# Substitutions in a minibinder against a probable Fe(2+)-trafficking protein

The target was a probable Fe(2+)-trafficking protein from Pseudomonadota.

Target sequence: MSRTIFCTFLQREADGQDFQLYPGELGKRIYNEISKEAWAQWQHKQTMLINEKKLSMMNPEHRKLLEQEMVQFLFEGKDVHIEGYTPPEKQ

Starting binder sequence: DLAVLKFIRLFIRMIESFLKDGGNPKDFIVEFELAFFLYAEENGLPSSEIVKEAYDEIQKLFNDEKIKKMSDKELRKLIRKLLKYFKKLKKKLQ

Computed backbone of the complex, before any changes:
């Protein structure tokens, strides 16, 4: 049985990850705030981005790009659908 | 040493979790490769001979052109091969 967390991406309670998959402080945030379900959605988006932009995991600049996209997707409402939620307008 | 063993154990756990829970194997391969690079850098391990050897094996198993043509079943078989490899590495370090 996995742990239950409040998922920032889904804006509801959901099953959390079993352990920290992503390293560092960002990884701790993901472990605490991002459900298995949300993580799977990001993983699919990440695969599509890699194929579309022809990214290489061996290129550290490409890894930084993916990290930026991940933060925007999971925490900042980019390309996310949350029923009844509208992010604040960016200036 | 202990840092390398901890590193190897993490990836064994990651693979076992995927095989247990299921999911998209192509997405998992991407996630695994990215995590391997990120954790190696975070822990100061890129110069370790065991880590270099493991990286080479990962690249051999997950050749991009081959992966594109594989079914999910074939990819899961490849991921199980990776698990066996990492378990052998763990045994060497113990």
């Amino acid at each position: 049985m996995s742990r239950t967390i409040f998922c920032t991406f889904l804006q509801r309670e959901a099953d959390g990850q079993d352990f920290q998959l992503y390293p560092g402080e960002l990884g701790k945030r993901i472990y605490n705030e991002i459900s298995k379900e949300a993580w799977a959605q990001w993983q699919h988006k990440q695969t599509m981005l890699i194929n579309e932009k022809k990214l290489s995991m061996m290129n550290p600049e490409h890894r930084k790009l993916l990290e930026q996209e991940m933060v925007q997707f999971l925490f900042e409402g980019k390309d996310v659908h949350i029923e009844g939620y509208t992010p604040p307008e960016k200036q | 040493d202990l840092a390398v063993l901890k590193f190897i154990r993490l990836f064994i756990r990651m693979i076992e979790s995927f095989l247990k829970d299921g999911g998209n194997p192509k997405d998992f391969i991407v996630e695994f490769e990215l995590a391997f690079f990120l954790y190696a850098e975070e822990n100061g391990l890129p110069s370790s001979e065991i880590v270099k050897e493991a990286y080479d094996e990962i690249q051999k198993l997950f050749n991009d052109e081959k992966i594109k043509k594989m079914s999910d079943k074939e990819l899961r078989k490849l991921i199980r091969k990776l698990l066996k490899y990492f378990k052998k590495l763990k045994k060497k370090l113990q």

All structures and outcomes below were computed rather than measured, and real binding may differ from these predictions.

## 1. Y39W

The substitution Y39W ranked higher than the starting design and became the incumbent. In binder helix 2, Y39 had rested against target L21, Y22 and P23 and hydrogen-bonded to the backbone of target Q20. The tryptophan covered the loop from Q20 to P23 and bonded to the backbone of L21 instead. Its broader ring probably suited this largely nonpolar surface while still supplying a hydrogen-bond donor. Elsewhere, binder E33 gained contact with target M57, and binder V30 loosened from target Q46.

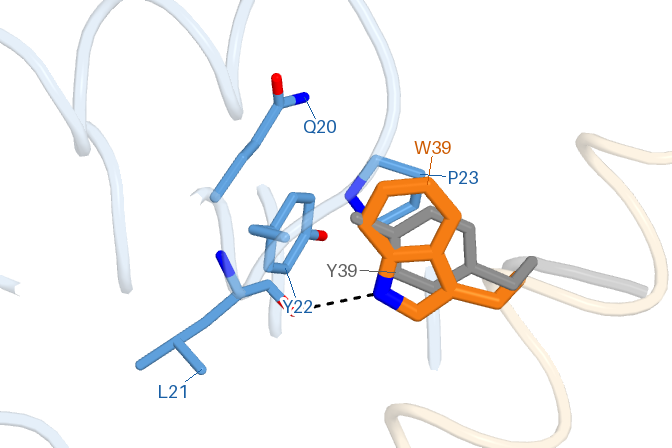
Y39W beside target Q20, L21, Y22 and P23, with the old side chain in gray, the new one in orange and target residues in blue. Throughout, dashed lines are the polar contacts of just the one model drawn; the text goes by what most predictions agree on, which may be fewer bonds.

## 2. L10I

L10I left the ranking essentially unchanged, and the incumbent was retained. In helix 1, L10 had lain against target F19, which the β-branched isomer only grazed. Binder M14 also lost contact with target L21, so the interface appeared to tolerate some loosening along this helix.

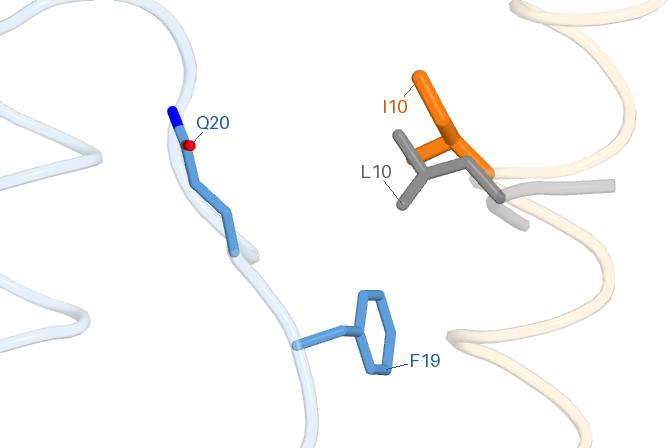
L10I with target F19 and Q20.

## 3. R13W

R13W was predicted to destabilize the complex and was not kept. Both side chains at this helix 1 position contacted target F19, so the aromatic ring added no new partner. The contact between binder M14 and target L21 disappeared, but that had carried no penalty with L10I, leaving the decline unexplained.

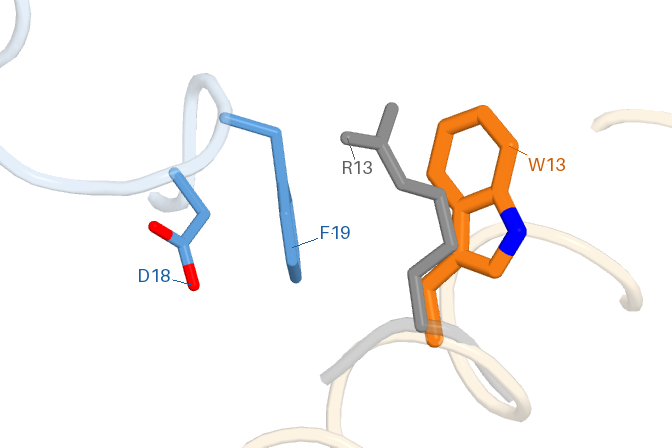
R13W with target D18 and F19.

## 4. G23Q, N24S and E42W

The candidate combining G23Q, N24S and E42W ranked lower than the incumbent. In the binder loop, position 23 had no stable target partner before or after, and S24 gave up a marginal contact with target H44. In helix 2, W42 extended the glutamate's contact with target P23 to G24.

Binder D27 lost a hydrogen bond to target H44 and binder M14 parted from target L21, although binder D21 no longer lay near the like charge of target D18. The lost bond or the removal of a flexible loop glycine may have mattered, but no substitution was tested alone.

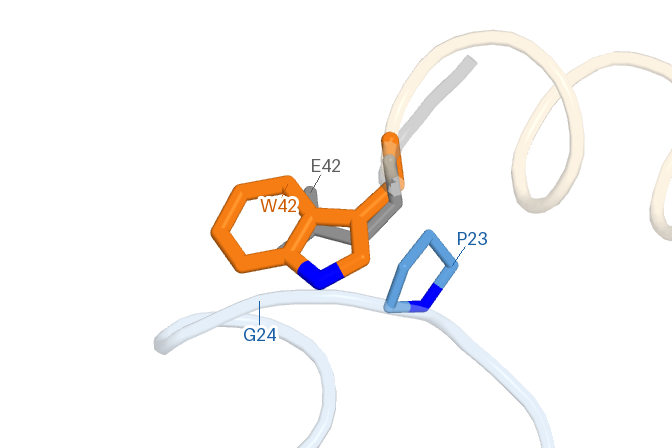
E42W with target P23 and G24.

## 5. A35F

A35F was predicted to destabilize the complex severely. The small A35 in helix 2 had only brushed target L21, whereas phenylalanine pressed against target L21, Y22 and W39. Meanwhile, the binder's own W39 lost contact with target Q20. The ring probably crowded a space suited to a methyl group, disturbing the neighboring fit despite its added contacts.

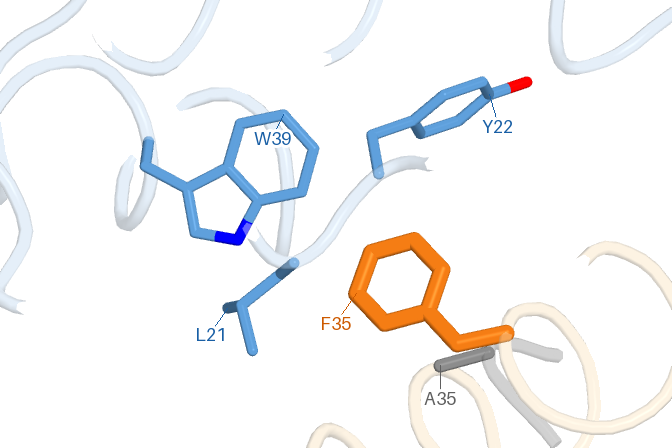
A35F with target L21, Y22 and W39.

## 6. R13Y

With R13Y, the design ranked far lower. Arginine had lain along target F19, while tyrosine scarcely reached it. Together with R13W, this suggested that a flexible chain suited the position better than a rigid aromatic ring, although the contacts did not account for the size of the drop.

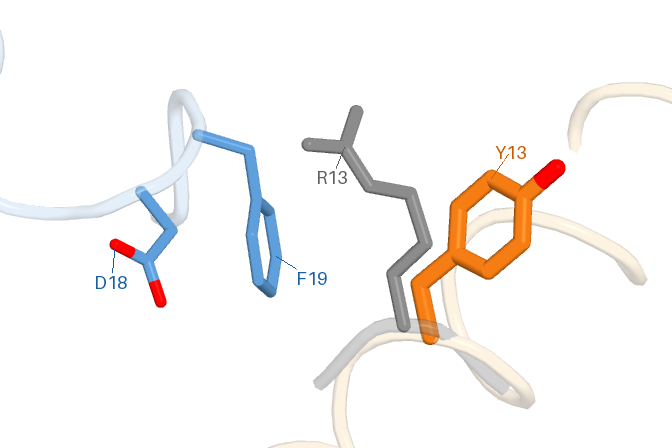
R13Y with target D18 and F19.

## 7. K6E

The charge reversal K6E made no appreciable difference to the ranking and was not adopted. Neither residue at this helix 1 position engaged the target consistently, which probably explained the indifference to charge.

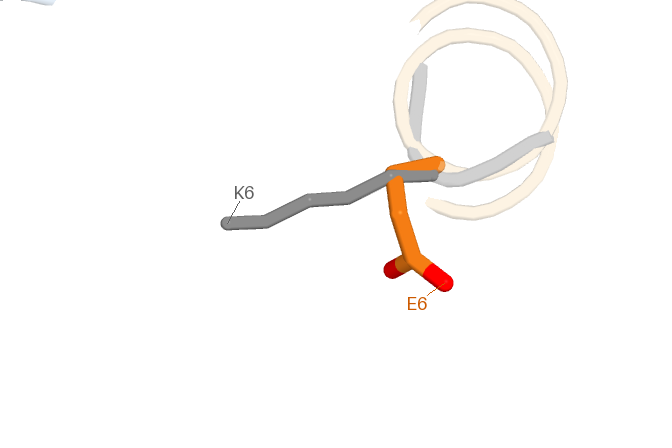
K6E, with no target residue near enough to be drawn.

## 8. R13E, V30I and E31S

Together, R13E, V30I and E31S ranked level with the incumbent, which stayed in place. Binder E13 preserved the contact with target F19. In helix 2, V30 had made only glancing contacts with target Q46, T47, I50 and M57, and the larger isoleucine settled against T47 and M57. Binder S31 stayed against target Q43 and exchanged the glutamate's hydrogen bond to target W39 for bonds to Q43 and Q46. These changes may have been individually neutral or may have offset one another.

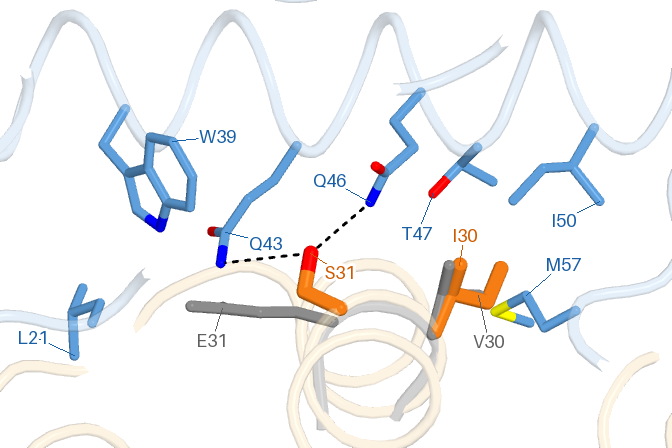
E31S and V30I with target L21, W39, Q43, Q46, T47, I50 and M57.

## 9. R13I, F37M and Y55T

The combination of R13I, F37M and Y55T ranked lower. Binder I13 still met target F19. In helix 2, F37 had spanned target M57, M58 and R63, but methionine retained only M58 and R63. In helix 3, T55 engaged target M58 more closely than tyrosine had.

Binder V30 gained contact with target Q46 and I50, as did binder L38 with target R63, while binder D27 lost its bond to target H44. That loss and the reduced cover of M57 were plausible costs, but the substitutions' effects could not be separated.

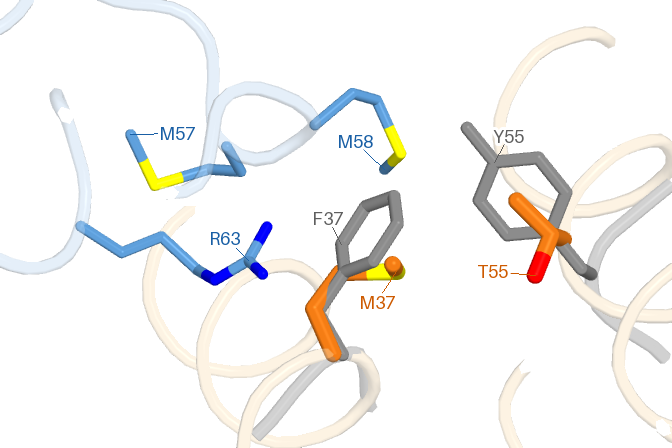
F37M and Y55T with target M57, M58 and R63.

## 10. W39Q

W39Q in the binder was predicted to destabilize the complex. Glutamine preserved the hydrogen bond to the backbone of target L21, but of the Q20 to P23 surface covered by tryptophan it rested only on P23. Binder E33 also lost target M57, and new contacts from binder L10, E31 and A35 to target L21 did not compensate. The value of tryptophan therefore seemed to depend on its ring surface, with the hydrogen bond alone being insufficient.

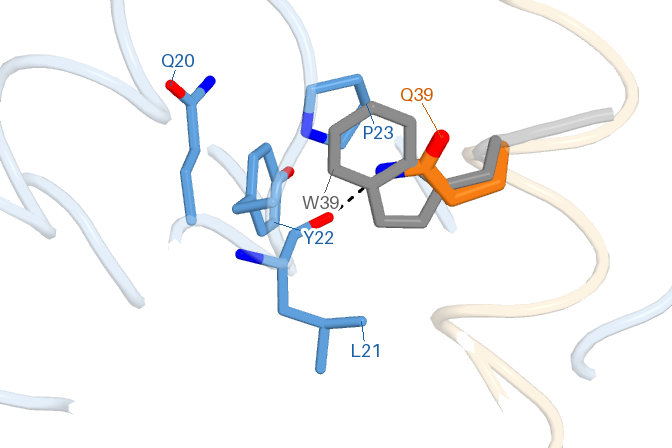
W39Q with target Q20, L21, Y22 and P23.

## 11. L10H, R13K and V30N

The candidate carrying L10H, R13K and V30N ranked higher and became the incumbent, with Y39W retained. Binder H10 and K13 both contacted target F19, as their predecessors had, while binder M14 lost target L21. In place of valine's loose contacts, N30 hydrogen-bonded to target T47 and sat against I50. Pairing an amide with the threonine hydroxyl was a plausible source of the gain, although the helix 1 substitutions could equally have contributed.

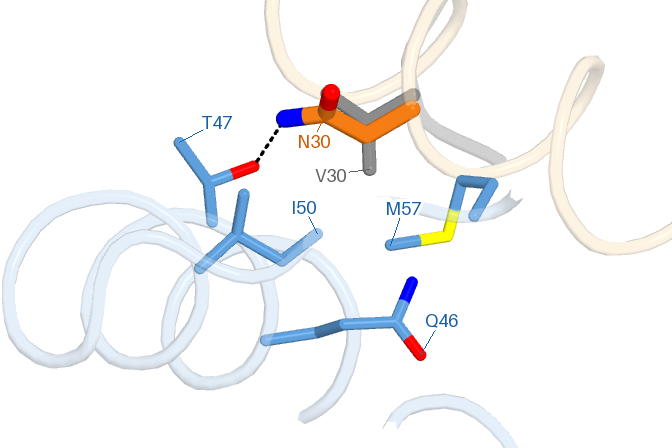
V30N with target Q46, T47, I50 and M57.

## 12. K26S

K26S ranked about the same as the new incumbent and was not carried forward. Lysine and serine alike only skimmed target T47, suggesting that this helix 2 position was peripheral.

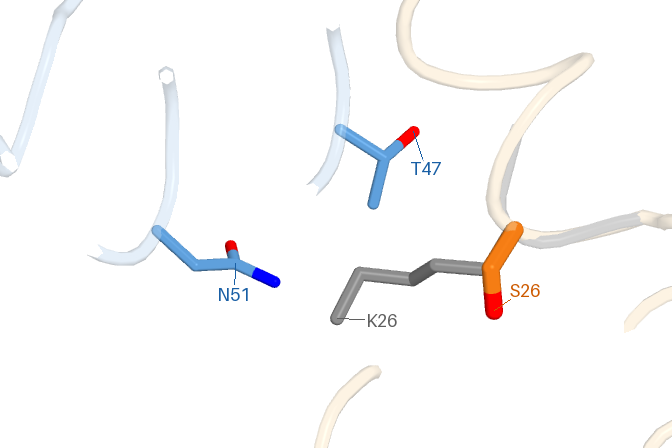
K26S with target T47 and N51.

## 13. L38A

Predicted stability was little affected by L38A, and leucine was kept. Alanine maintained the contacts from this helix 2 position to target Y22 and P23. Binder F37 lost target M58, while binder E31, L34 and Q59 gained contact with target W39, Y22 and M58, respectively. These adjustments may have made up for the smaller side chain.

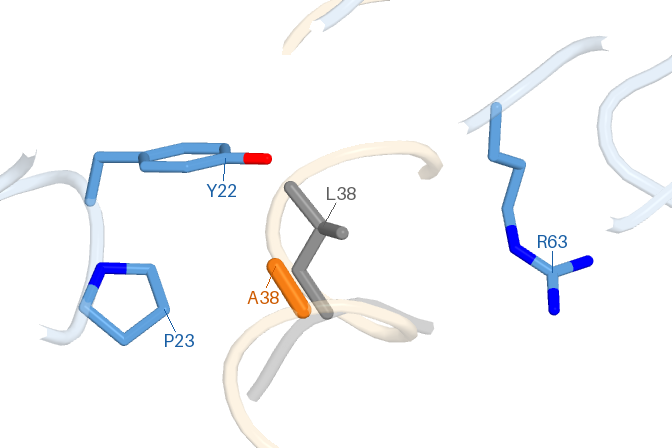
L38A with target Y22, P23 and R63.

## 14. L38F

L38F ranked lower than the incumbent. Phenylalanine kept leucine's contacts with target Y22 and P23 and also reached E67. Binder H10, N30 and Q59 gained contact with target L21, M57 and M58, respectively. Binder F37 lost M58, but it had also done so with the neutral L38A. A likelier cost was the ring's bulk, or its placement beside a charged carboxylate.

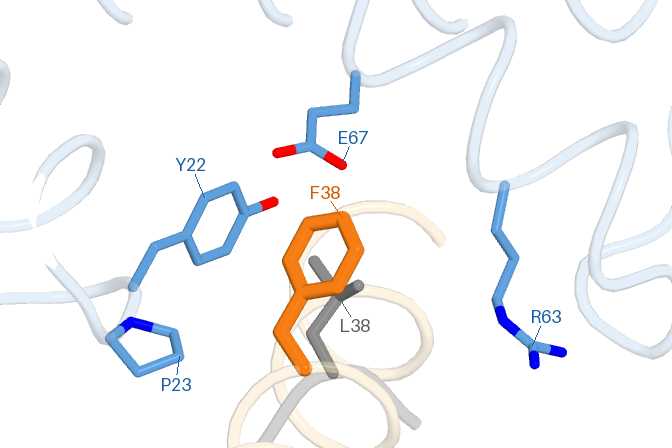
L38F with target Y22, P23, R63 and E67.

## 15. L34D, L38W and W39Q

L34D, L38W and W39Q together were predicted to destabilize the complex greatly, and the binder adopted a different orientation. L34 had lain against target M57 and R63, whereas aspartate kept only R63, forming a salt bridge. Binder W38 left target P23 and lodged among target Y22, W42, Q46, M57, R63, L66, E67 and M70. Binder Q39 abandoned the target's Q20 to P23 loop for M57, bonding to its backbone.

The extensive new contacts apparently could not replace the original arrangement of helix 2. W39Q had been unfavorable alone in the previous incumbent, but its share here was unresolved.

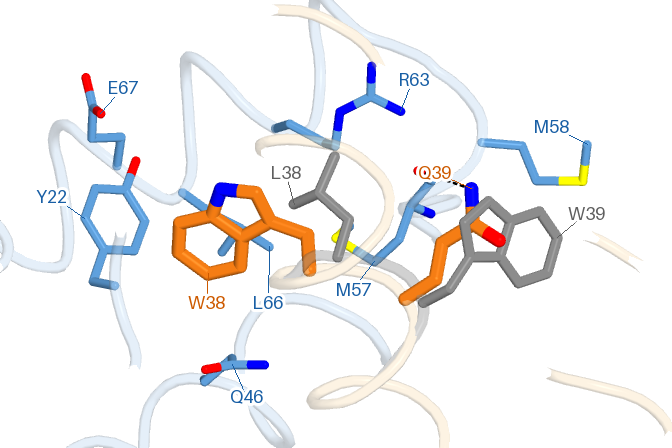
L38W and W39Q, with the old binder laid onto the new pose, beside target Y22, Q46, M57, M58, R63, L66 and E67.

## 16. D27S

D27S lowered the ranking and was not kept. In helix 2, D27 had contacted target Q43 and H44 and hydrogen-bonded to H44 and T47. Serine retained only the bond to T47. Binder W39 also lost target Q20, although binder H10 gained a contact and a backbone hydrogen bond with target L21, and binder M14 met target F19. The carboxylate probably bridged adjacent turns of the target helix in a way the shorter side chain could not.

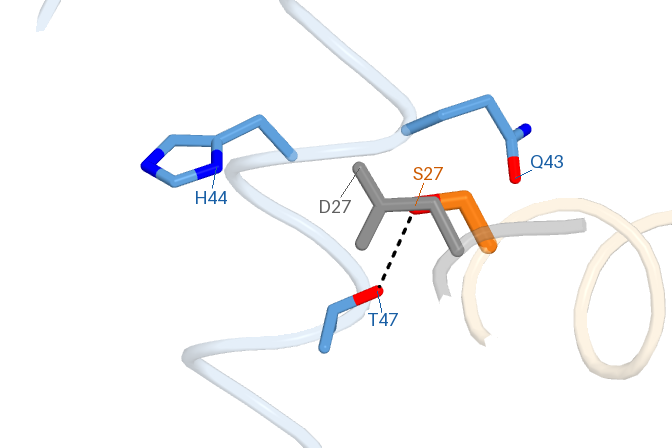
D27S with target Q43, H44 and T47.

## Final design and target preferences

Candidate 11 was the best overall. It carried L10H, R13K, V30N and Y39W, ranked far higher than the starting design and had a confidently predicted interface.

Final binder sequence: DLAVLKFIRHFIKMIESFLKDGGNPKDFINEFELAFFLWAEENGLPSSEIVKEAYDEIQKLFNDEKIKKMSDKELRKLIRKLLKYFKKLKKKLQ

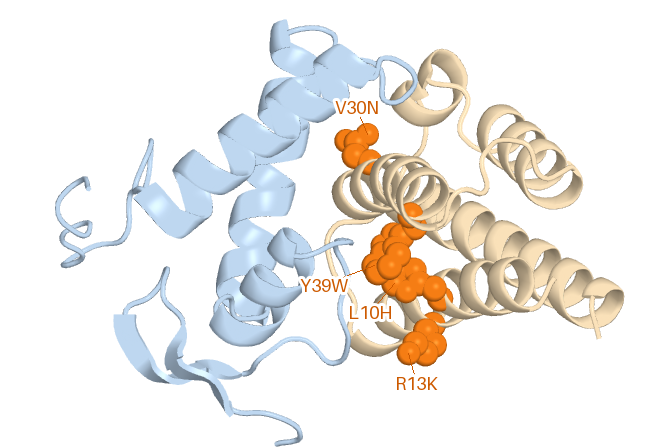
The final complex, with the target in pale blue, the binder in pale orange and side chains that differ from the start as orange spheres.

The predictions favored an interface carried mainly by binder helix 2. At position 39, they preferred a broad aromatic donor, tryptophan, that covered the target's Q20 to P23 loop and bonded to its backbone. Toward the helix's other end they favored polar side chains, with D27 bridging target H44 and T47 and, less certainly, N30 bonding to T47. Hydrophobic binder L34 and F37 covered the target patch formed by M57, M58 and R63, although neither was varied alone. Salt bridges from binder D21 and E41 to target K36 and R63 were present but untested.

In helix 1, the favored design placed H10 and the flexible K13 against target F19. The predictions disfavored aromatic rings at binder positions 13, 35 and 38, with alanine suiting 35 and either leucine or alanine suiting 38. They also disfavored glutamine at 39 and serine at 27, each of which kept a hydrogen bond but gave up the surrounding contacts.